Q: The target is the putative HTH-type transcriptional regulator YusO from Planctomycetota.

Target sequence: MPDSQELASVVAEFGKSYARWLRDQLEHTGTTPARARLMMVLKCGGAQKMSRIGEQLSVTPRSVTKLVDGLEREGLVAREPSPHDRRATLVHLTESGERVCKESMLANHAAAAELYDELSERERRDFARVIRKLQQSLTQRGY

Starting binder sequence: PVKFDVDQLDTEEGLEKLAENIMKKLKSGGDKAEEAKEQLSYLAENYPELYRFVVFQIIILFQ

This is the structural model for those sequences.
Amino acid sequence: MPDSQELASVVAEFGKSYARWLRDQLEHTGTTPARARLMMVLKCGGAQKMSRIGEQLSVTPRSVTKLVDGLEREGLVAREPSPHDRRATLVHLTESGERVCKESMLANHAAAAELYDELSERERRDFARVIRKLQQSLTQRGY
Amino acid sequence: PVKFDVDQLDTEEGLEKLAENIMKKLKSGGDKAEEAKEQLSYLAENYPELYRFVVFQIIILFQ
Repeated sequence: MPDSQELASVVAEFGKSYARWLRDQLEHTGTTPARARLMMVLKCGGAQKMSRIGEQLSVTPRSVTKLVDGLEREGLVAREPSPHDRRATLVHLTESGERVCKESMLANHAAAAELYDELSERERRDFARVIRKLQQSLTQRGY
Repeated sequence: PVKFDVDQLDTEEGLEKLAENIMKKLKSGGDKAEEAKEQLSYLAENYPELYRFVVFQIIILFQ
């Protein structure tokens, strides 16, 4: 039986590998974490100014431009003048961008579920119970 | 407010370097540690998968 120190090491190694594996699954949809987040922001909030996108993504203005340029080059977003201010540029999802955003959300969810399919029904039940117990402890500590 | 460069978020090398820098800021204490905590908070809110990677990388680096 692993002691608490051994268990902590196992969880840390798994956690890093799991995060890497989920990120790599996004490549099937031709996207990255920041690109996926940008498309989600536009999907949920509609067309927005470049500055507002930067605020929501917590990235620099240069990074917003780099992301939008790449997505526009791939036909996933488009720039258009703001009807309220001709000097302001709005960014919106294209029809292709809507589809890719939806596919990346489904792929991320499916990838997580696929990994857990390796477990027996009993193992999944026990895993969920243990994780919920730890989450409750963290929540009580303000997390 | 703390802002990220997209290369810190979208590459594994960028994320590992970000984790190392956050760890060093936490060890330094004071204003640097507060900045690092703000960076972790932004990651947790907007990039939960990256946040988990960074946190576990920091834990490994402290070993």

A: Nothing here is measured in a lab: the structures and the effect of each change are computed predictions.

Q: The first trial is Y47->I, in a binder loop. What does the tyrosine touch, and what happens?

A: The starting design has no reliable placement on the target, so Y47 has no assignable contacts. The change is predicted to be damaging. The variant cannot be placed either, which leaves the loss unexplained.

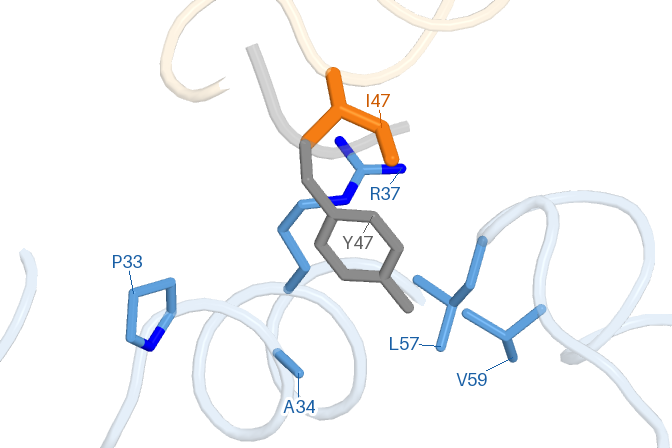
Y47->I, with the old side chain in gray, the new one in orange and target residues P33, A34, R37, L57 and V59 in blue. In every panel, a dashed line is a polar contact in that particular model; only those that persist from model to model count as bonds in the text.

Q: What about E49->I, F53->Y and I59->H together, in the binder's fourth helix?

A: Their original partners are likewise unknown. The combination is predicted to be tolerated, but the binder's position remains uncertain, and the starting sequence stays the best design so far.

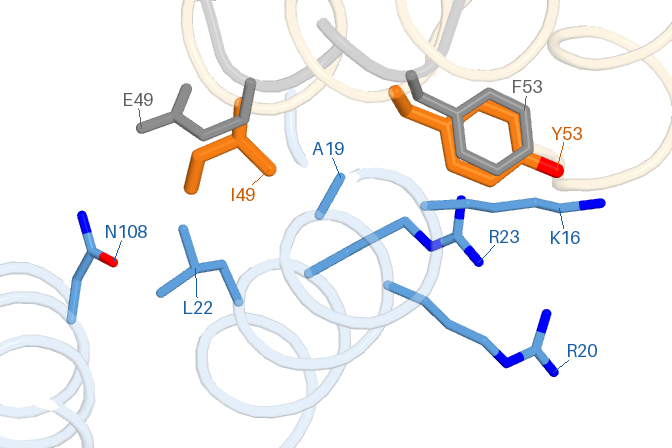
F53->Y and E49->I, with target K16, A19, R20, L22 and R23.

Q: And F4->M, in the loop near the binder's N-terminus?

A: F4 has no dependable contacts at this stage, and replacing it is predicted to be damaging. With neither version docked convincingly, the interface offers no reason.

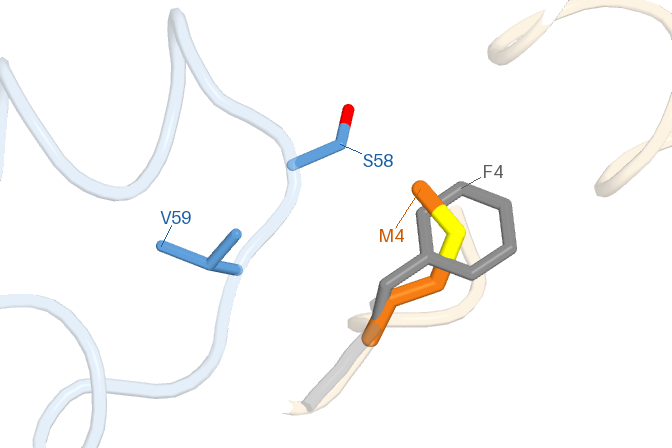
F4->M, with target S58 and V59.

Q: How does Q57->S, in binder helix 4, fare?

A: What the glutamine touches is unknown. Serine is predicted to be advantageous and is carried forward. The binder now takes a defined position, with S57 hydrogen bonding to target K16 and resting against it. A short polar side chain may leave room for the lysine while still offering it a partner.

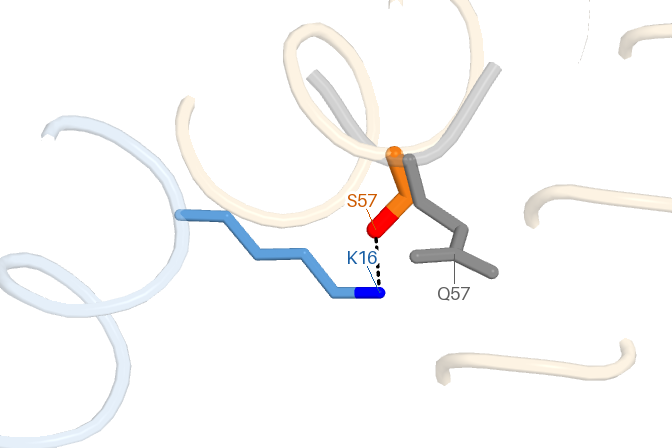
Q57->S, with target K16.

Q: From that design, what do D10->S, E49->R and S57->N do together?

A: D10, in binder helix 1, lies against target T32 and A34, hydrogen bonding to T32 and the A34 backbone. E49 grazes target A19 and L22, and S57 bonds to target K16. This trial is predicted to be severely damaging and is discarded. The defined placement disappears, possibly because two hydrogen-bonding sites are disturbed at once, but no single change can be blamed.

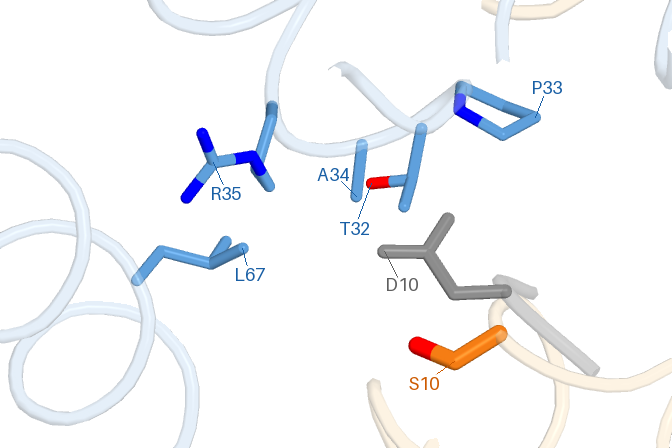
D10->S laid onto the earlier design's pose, with target T32, P33, A34 and R35.

Q: What happens with I60->Q, toward the end of binder helix 4?

A: I60 nestles against target A12, E13 and K16. Glutamine is predicted to be damaging, and the variant has no clear binding position. The alanine and the carbon stems of the two charged residues probably form a patch better suited to a hydrophobic side chain than to an amide.

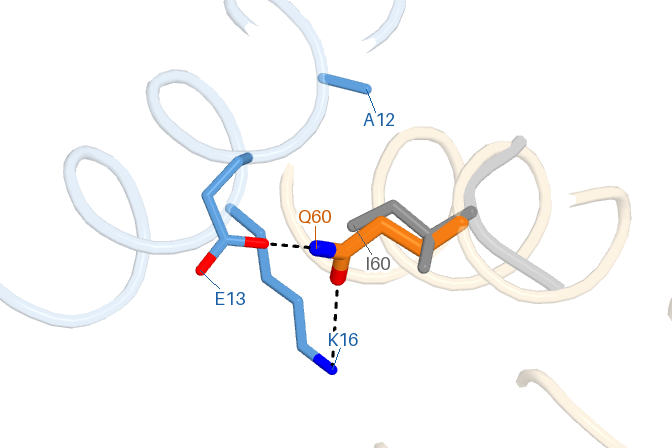
I60->Q, with target A12, E13 and K16.

Q: What does E49->I do on its own?

A: The binder's E49 only brushes target A19 and L22. The change is predicted to be tolerated. Isoleucine makes fuller contact with both and reaches target R23, yet this brings no clear gain, so the best design so far keeps E49.

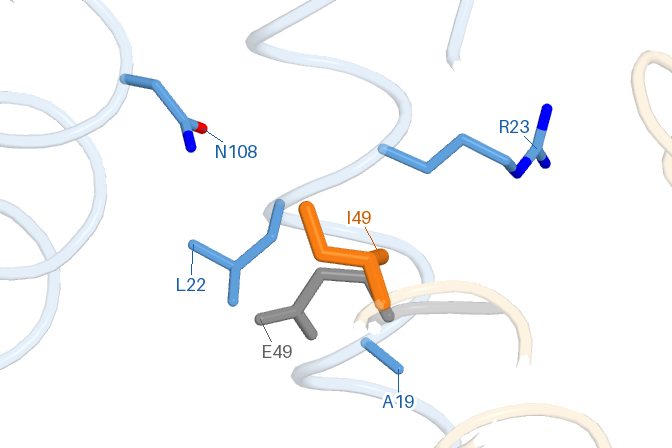
E49->I, with target A19, L22, R23 and N108.

Q: Back in the binder's N-terminal loop, how about F4->L?

A: F4 forms backbone-to-backbone hydrogen bonds with target S58 and T60, and leans on S58. Leucine is predicted to be strongly damaging, and the binder can no longer be placed reliably. Leucine has the same backbone groups, so the aromatic ring may help hold the loop in shape for that pairing.

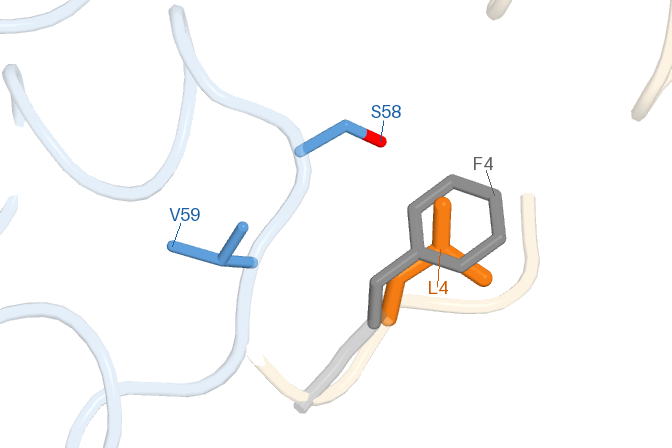
F4->L, with target S58 and V59.

Q: The next trial combines Y42->I and N46->L in binder helix 3 with F53->Y in helix 4. What follows?

A: Beforehand, Y42 rests on target S58, N46 touches and hydrogen bonds to target R37, and F53 lies against target K16 and R20. The set is predicted to be highly advantageous, and all three changes join the best design so far.

I42 now only skims target S58, L46 meets target L57, and Y53 covers target K16 and A19. Elsewhere, binder L9 reaches target A34 and binder F56 reaches target V11. Binder E12 and E16 lose their salt bridges to target R23 and K16, and binder L15 leaves R23. Better hydrophobic packing may outweigh those losses, though the share of each change is unknown.

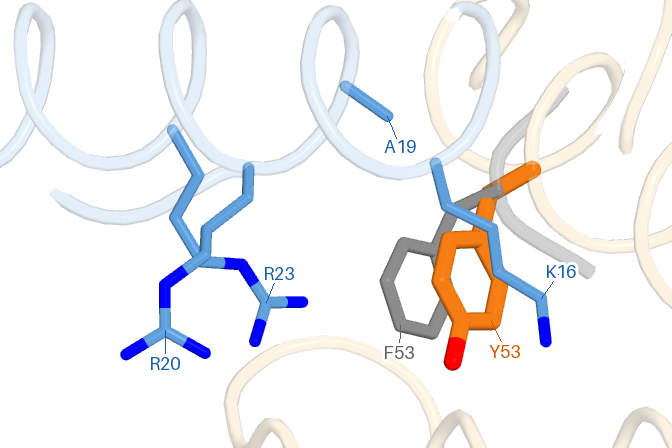
F53->Y, with target K16, A19, R20 and R23.

Q: What about reversing a charge in binder helix 3 with E45->R?

A: E45 has no consistent partner on the target. The reversal is predicted to be tolerated and is not kept. Arginine finds no regular partner either, which probably explains the indifference.

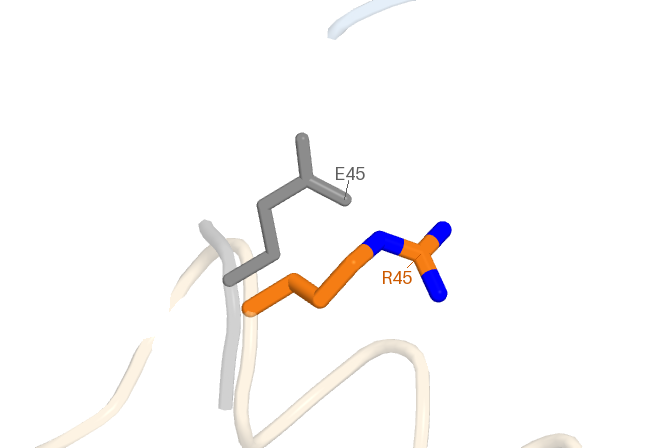
E45->R, with no target residue close enough to be drawn.

Q: How does the binder respond to F4->I?

A: F4 still pairs with the backbone of target S58 and T60 and presses on S58. Isoleucine is predicted to be very damaging. The backbone bonds survive, but binder K3 loses its hydrogen bond to the target G54 backbone, and binder L9 and D10 stop packing against target A34. A salt bridge from binder E12 to target R23 and closer contact between binder I42 and target S58 do not compensate. Swapping a flat ring for a branched side chain may shift the neighbouring segment.

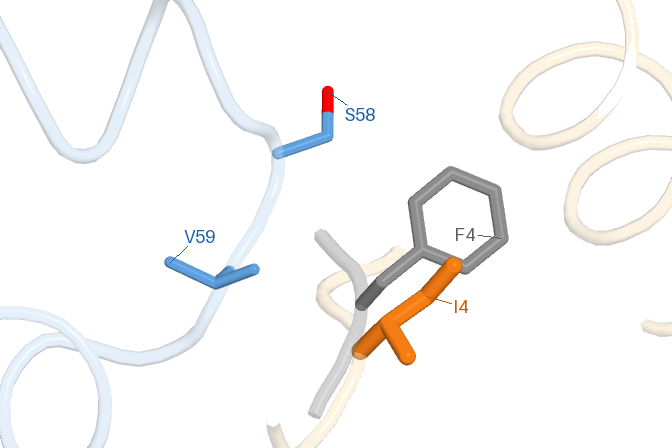
F4->I, with target S58 and V59.

Q: And D5->V, E12->K and Y47->R in one trial?

A: D5, in a binder loop, makes glancing contact with target S63. E12, in helix 2, forms a salt bridge with target R20. Y47 sits against target P33 and R37 and hydrogen bonds to the backbone of target L57. Together the changes are predicted to be severely damaging, and no trustworthy placement remains. New positive charges near target R20 and R37 could be repelled, but the three effects cannot be separated.

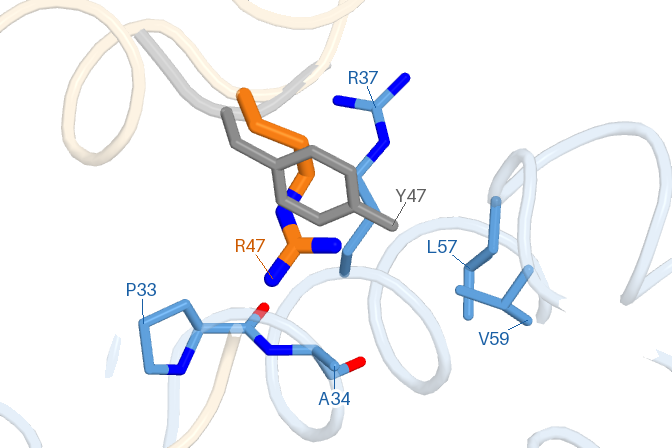
Y47->R laid onto the earlier design's pose, with target P33, A34, R37 and L57.

Q: What if the only change is Y47->M?

A: The binder's tyrosine spans target P33, R37 and the L57 backbone. Its replacement is predicted to be strongly damaging. Methionine touches target A34 instead, while binder L9 and D10 lose their hold on that alanine. Added contacts with target K16 and R20 do not make up for it. Since isoleucine also fares worse here, hydrophobicity alone seems insufficient: tyrosine offers both a ring for packing and a hydroxyl for hydrogen bonding.

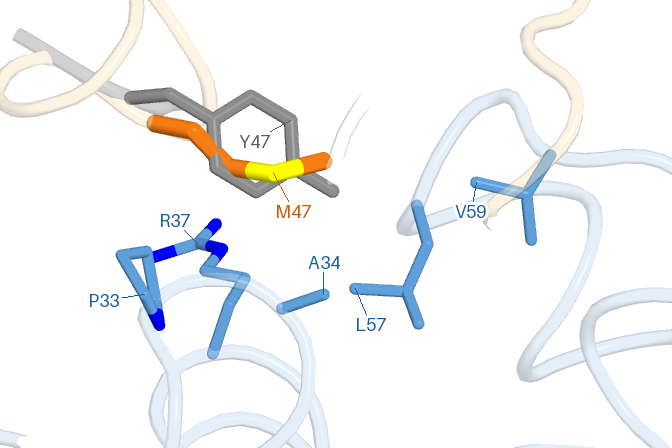
Y47->M, with target P33, A34, R37 and L57.

Q: Next door in the binder, what does L46->T do?

A: L46 contacts target L57. Threonine is predicted to be tolerated, so leucine stays. T46 keeps that contact and adds target R37. Salt bridges to target R23 and K16 return and binder Y47 settles against target L57, while binder L9 leaves target A34. A large hydrophobic side chain is apparently not essential here.

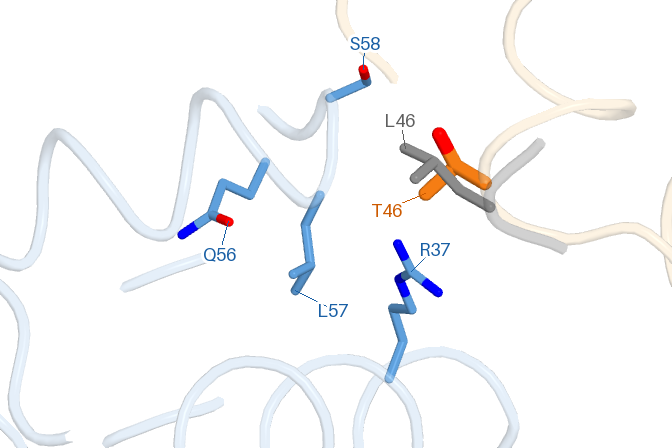
L46->T, with target R37, Q56, L57 and S58.

Q: How about D10->Y in binder helix 1?

A: D10 fits against target T32 and A34, with hydrogen bonds to T32 and the A34 backbone. This change is predicted to be highly damaging. Tyrosine still touches T32 but makes neither bond, and binder L9 loses target A34, although binder Y47 gains it. A small carboxylate probably suits the start of this target helix, where backbone NH groups tend to be exposed, much better than a bulky ring.

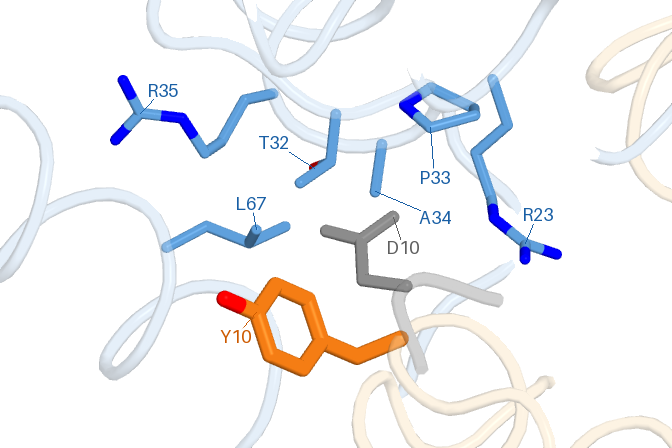
D10->Y, with target T32, P33, A34 and R35.

Q: What does E49->I do in the best design so far, with I42, L46 and Y53 present?

A: Here E49 rests on target L22. The change is predicted to be advantageous and is carried forward. I49 packs against target A19, L22 and R23, binder L15 regains R23, and binder E12 and E16 form salt bridges with target R23 and K16. Some packing on target A34 and V11 is lost. Isoleucine plausibly suits this largely nonpolar patch, but it reaches the same residues in the earlier design without a gain, so the benefit seems to depend on the surrounding sequence.

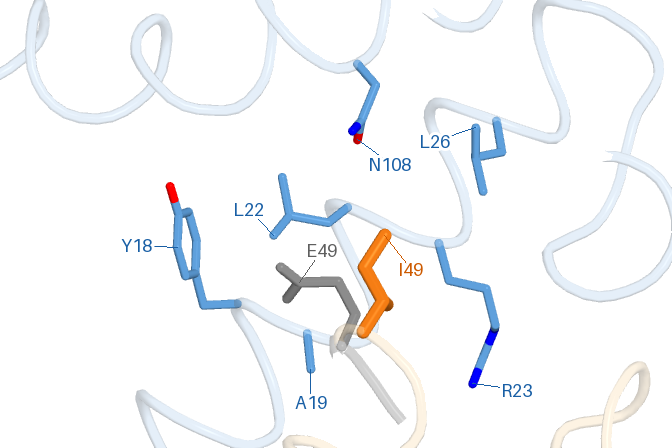
E49->I, with target Y18, A19, L22, R23 and L26.

Q: With I49 in the binder, how does F4->I fare?

A: F4's contacts are now just its backbone bonds to target S58 and T60. The change is again predicted to be damaging. Those bonds persist, but the binder loses the K3 bond to target G54, the V6 contact with target K66 and the D10 bond to target T32. D10 instead forms a salt bridge with K66, and binder I42 meets target S58. As methionine and leucine also fall short, the ring probably helps position this whole stretch.

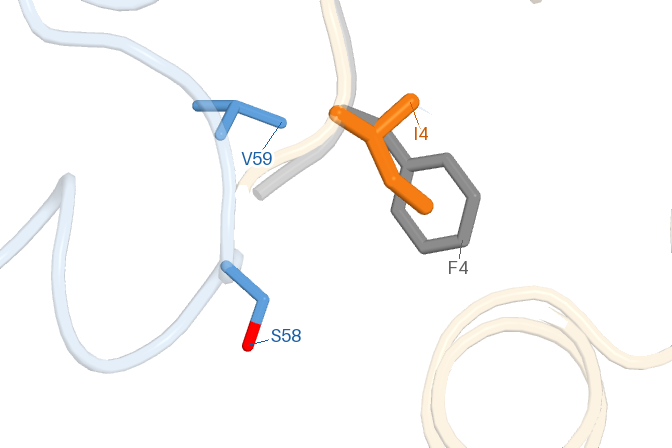
F4->I, with target S58 and V59.

Q: What about I59->Y in binder helix 4?

A: I59 touches target A12. Tyrosine is predicted to be tolerated and is not adopted. It touches the same alanine and gains no other partner, so its extra bulk appears to add little.

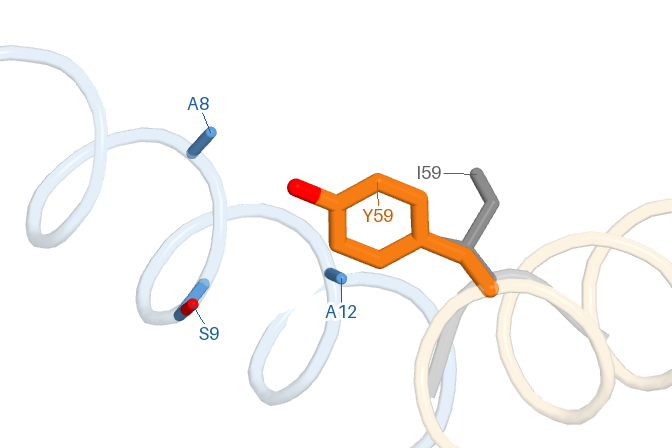
I59->Y, with target A8, S9 and A12.

Q: Which design is best overall?

A: The one carrying Y42->I, N46->L, E49->I, F53->Y and Q57->S. Together these are predicted to be highly advantageous over the start, and the interface is modelled with confidence.

Its sequence is: PVKFDVDQLDTEEGLEKLAENIMKKLKSGGDKAEEAKEQLSILAELYPILYRYVVFSIIILFQ

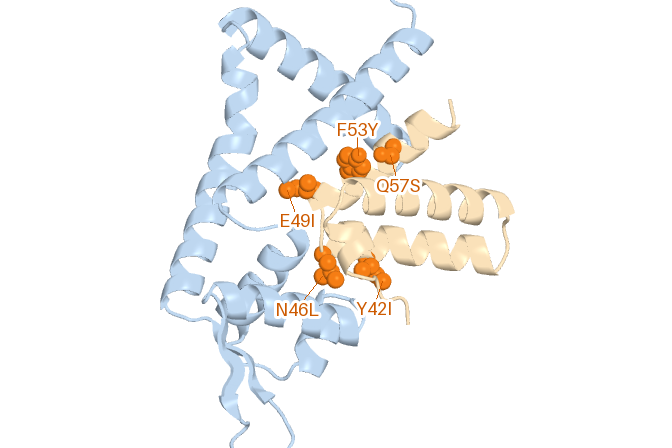
The final complex, with the target in pale blue, the binder in pale orange and the side chains that differ from the start as orange spheres.

Q: What does this target want from a binder?

A: The predictions favor a largely hydrophobic face on binder helix 4, laid along the target helix from A12 to R23. That means isoleucine at binder positions 49 and 60 and aromatic rings at 53 and 56, although F56 is never varied. A small serine at 57 suits target K16, and the binder's acidic E12 and E16 complement target R20, R23 and K16.

They also favor three residues present in the binder from the start. Phenylalanine at 4 appears to support backbone pairing with target S58 and T60, aspartate at 10 hydrogen bonds to target T32 and A34, and tyrosine at 47 links target P33, R37 and the L57 backbone.

Binder positions 45, 46 and 59 accept the alternatives tried. The predictions argue against nonaromatic replacements at 4 or 47, a bulky ring at 10 and a polar amide at 60. Positive charges facing the target's arginines also look unfavorable, though that evidence comes only from combined changes.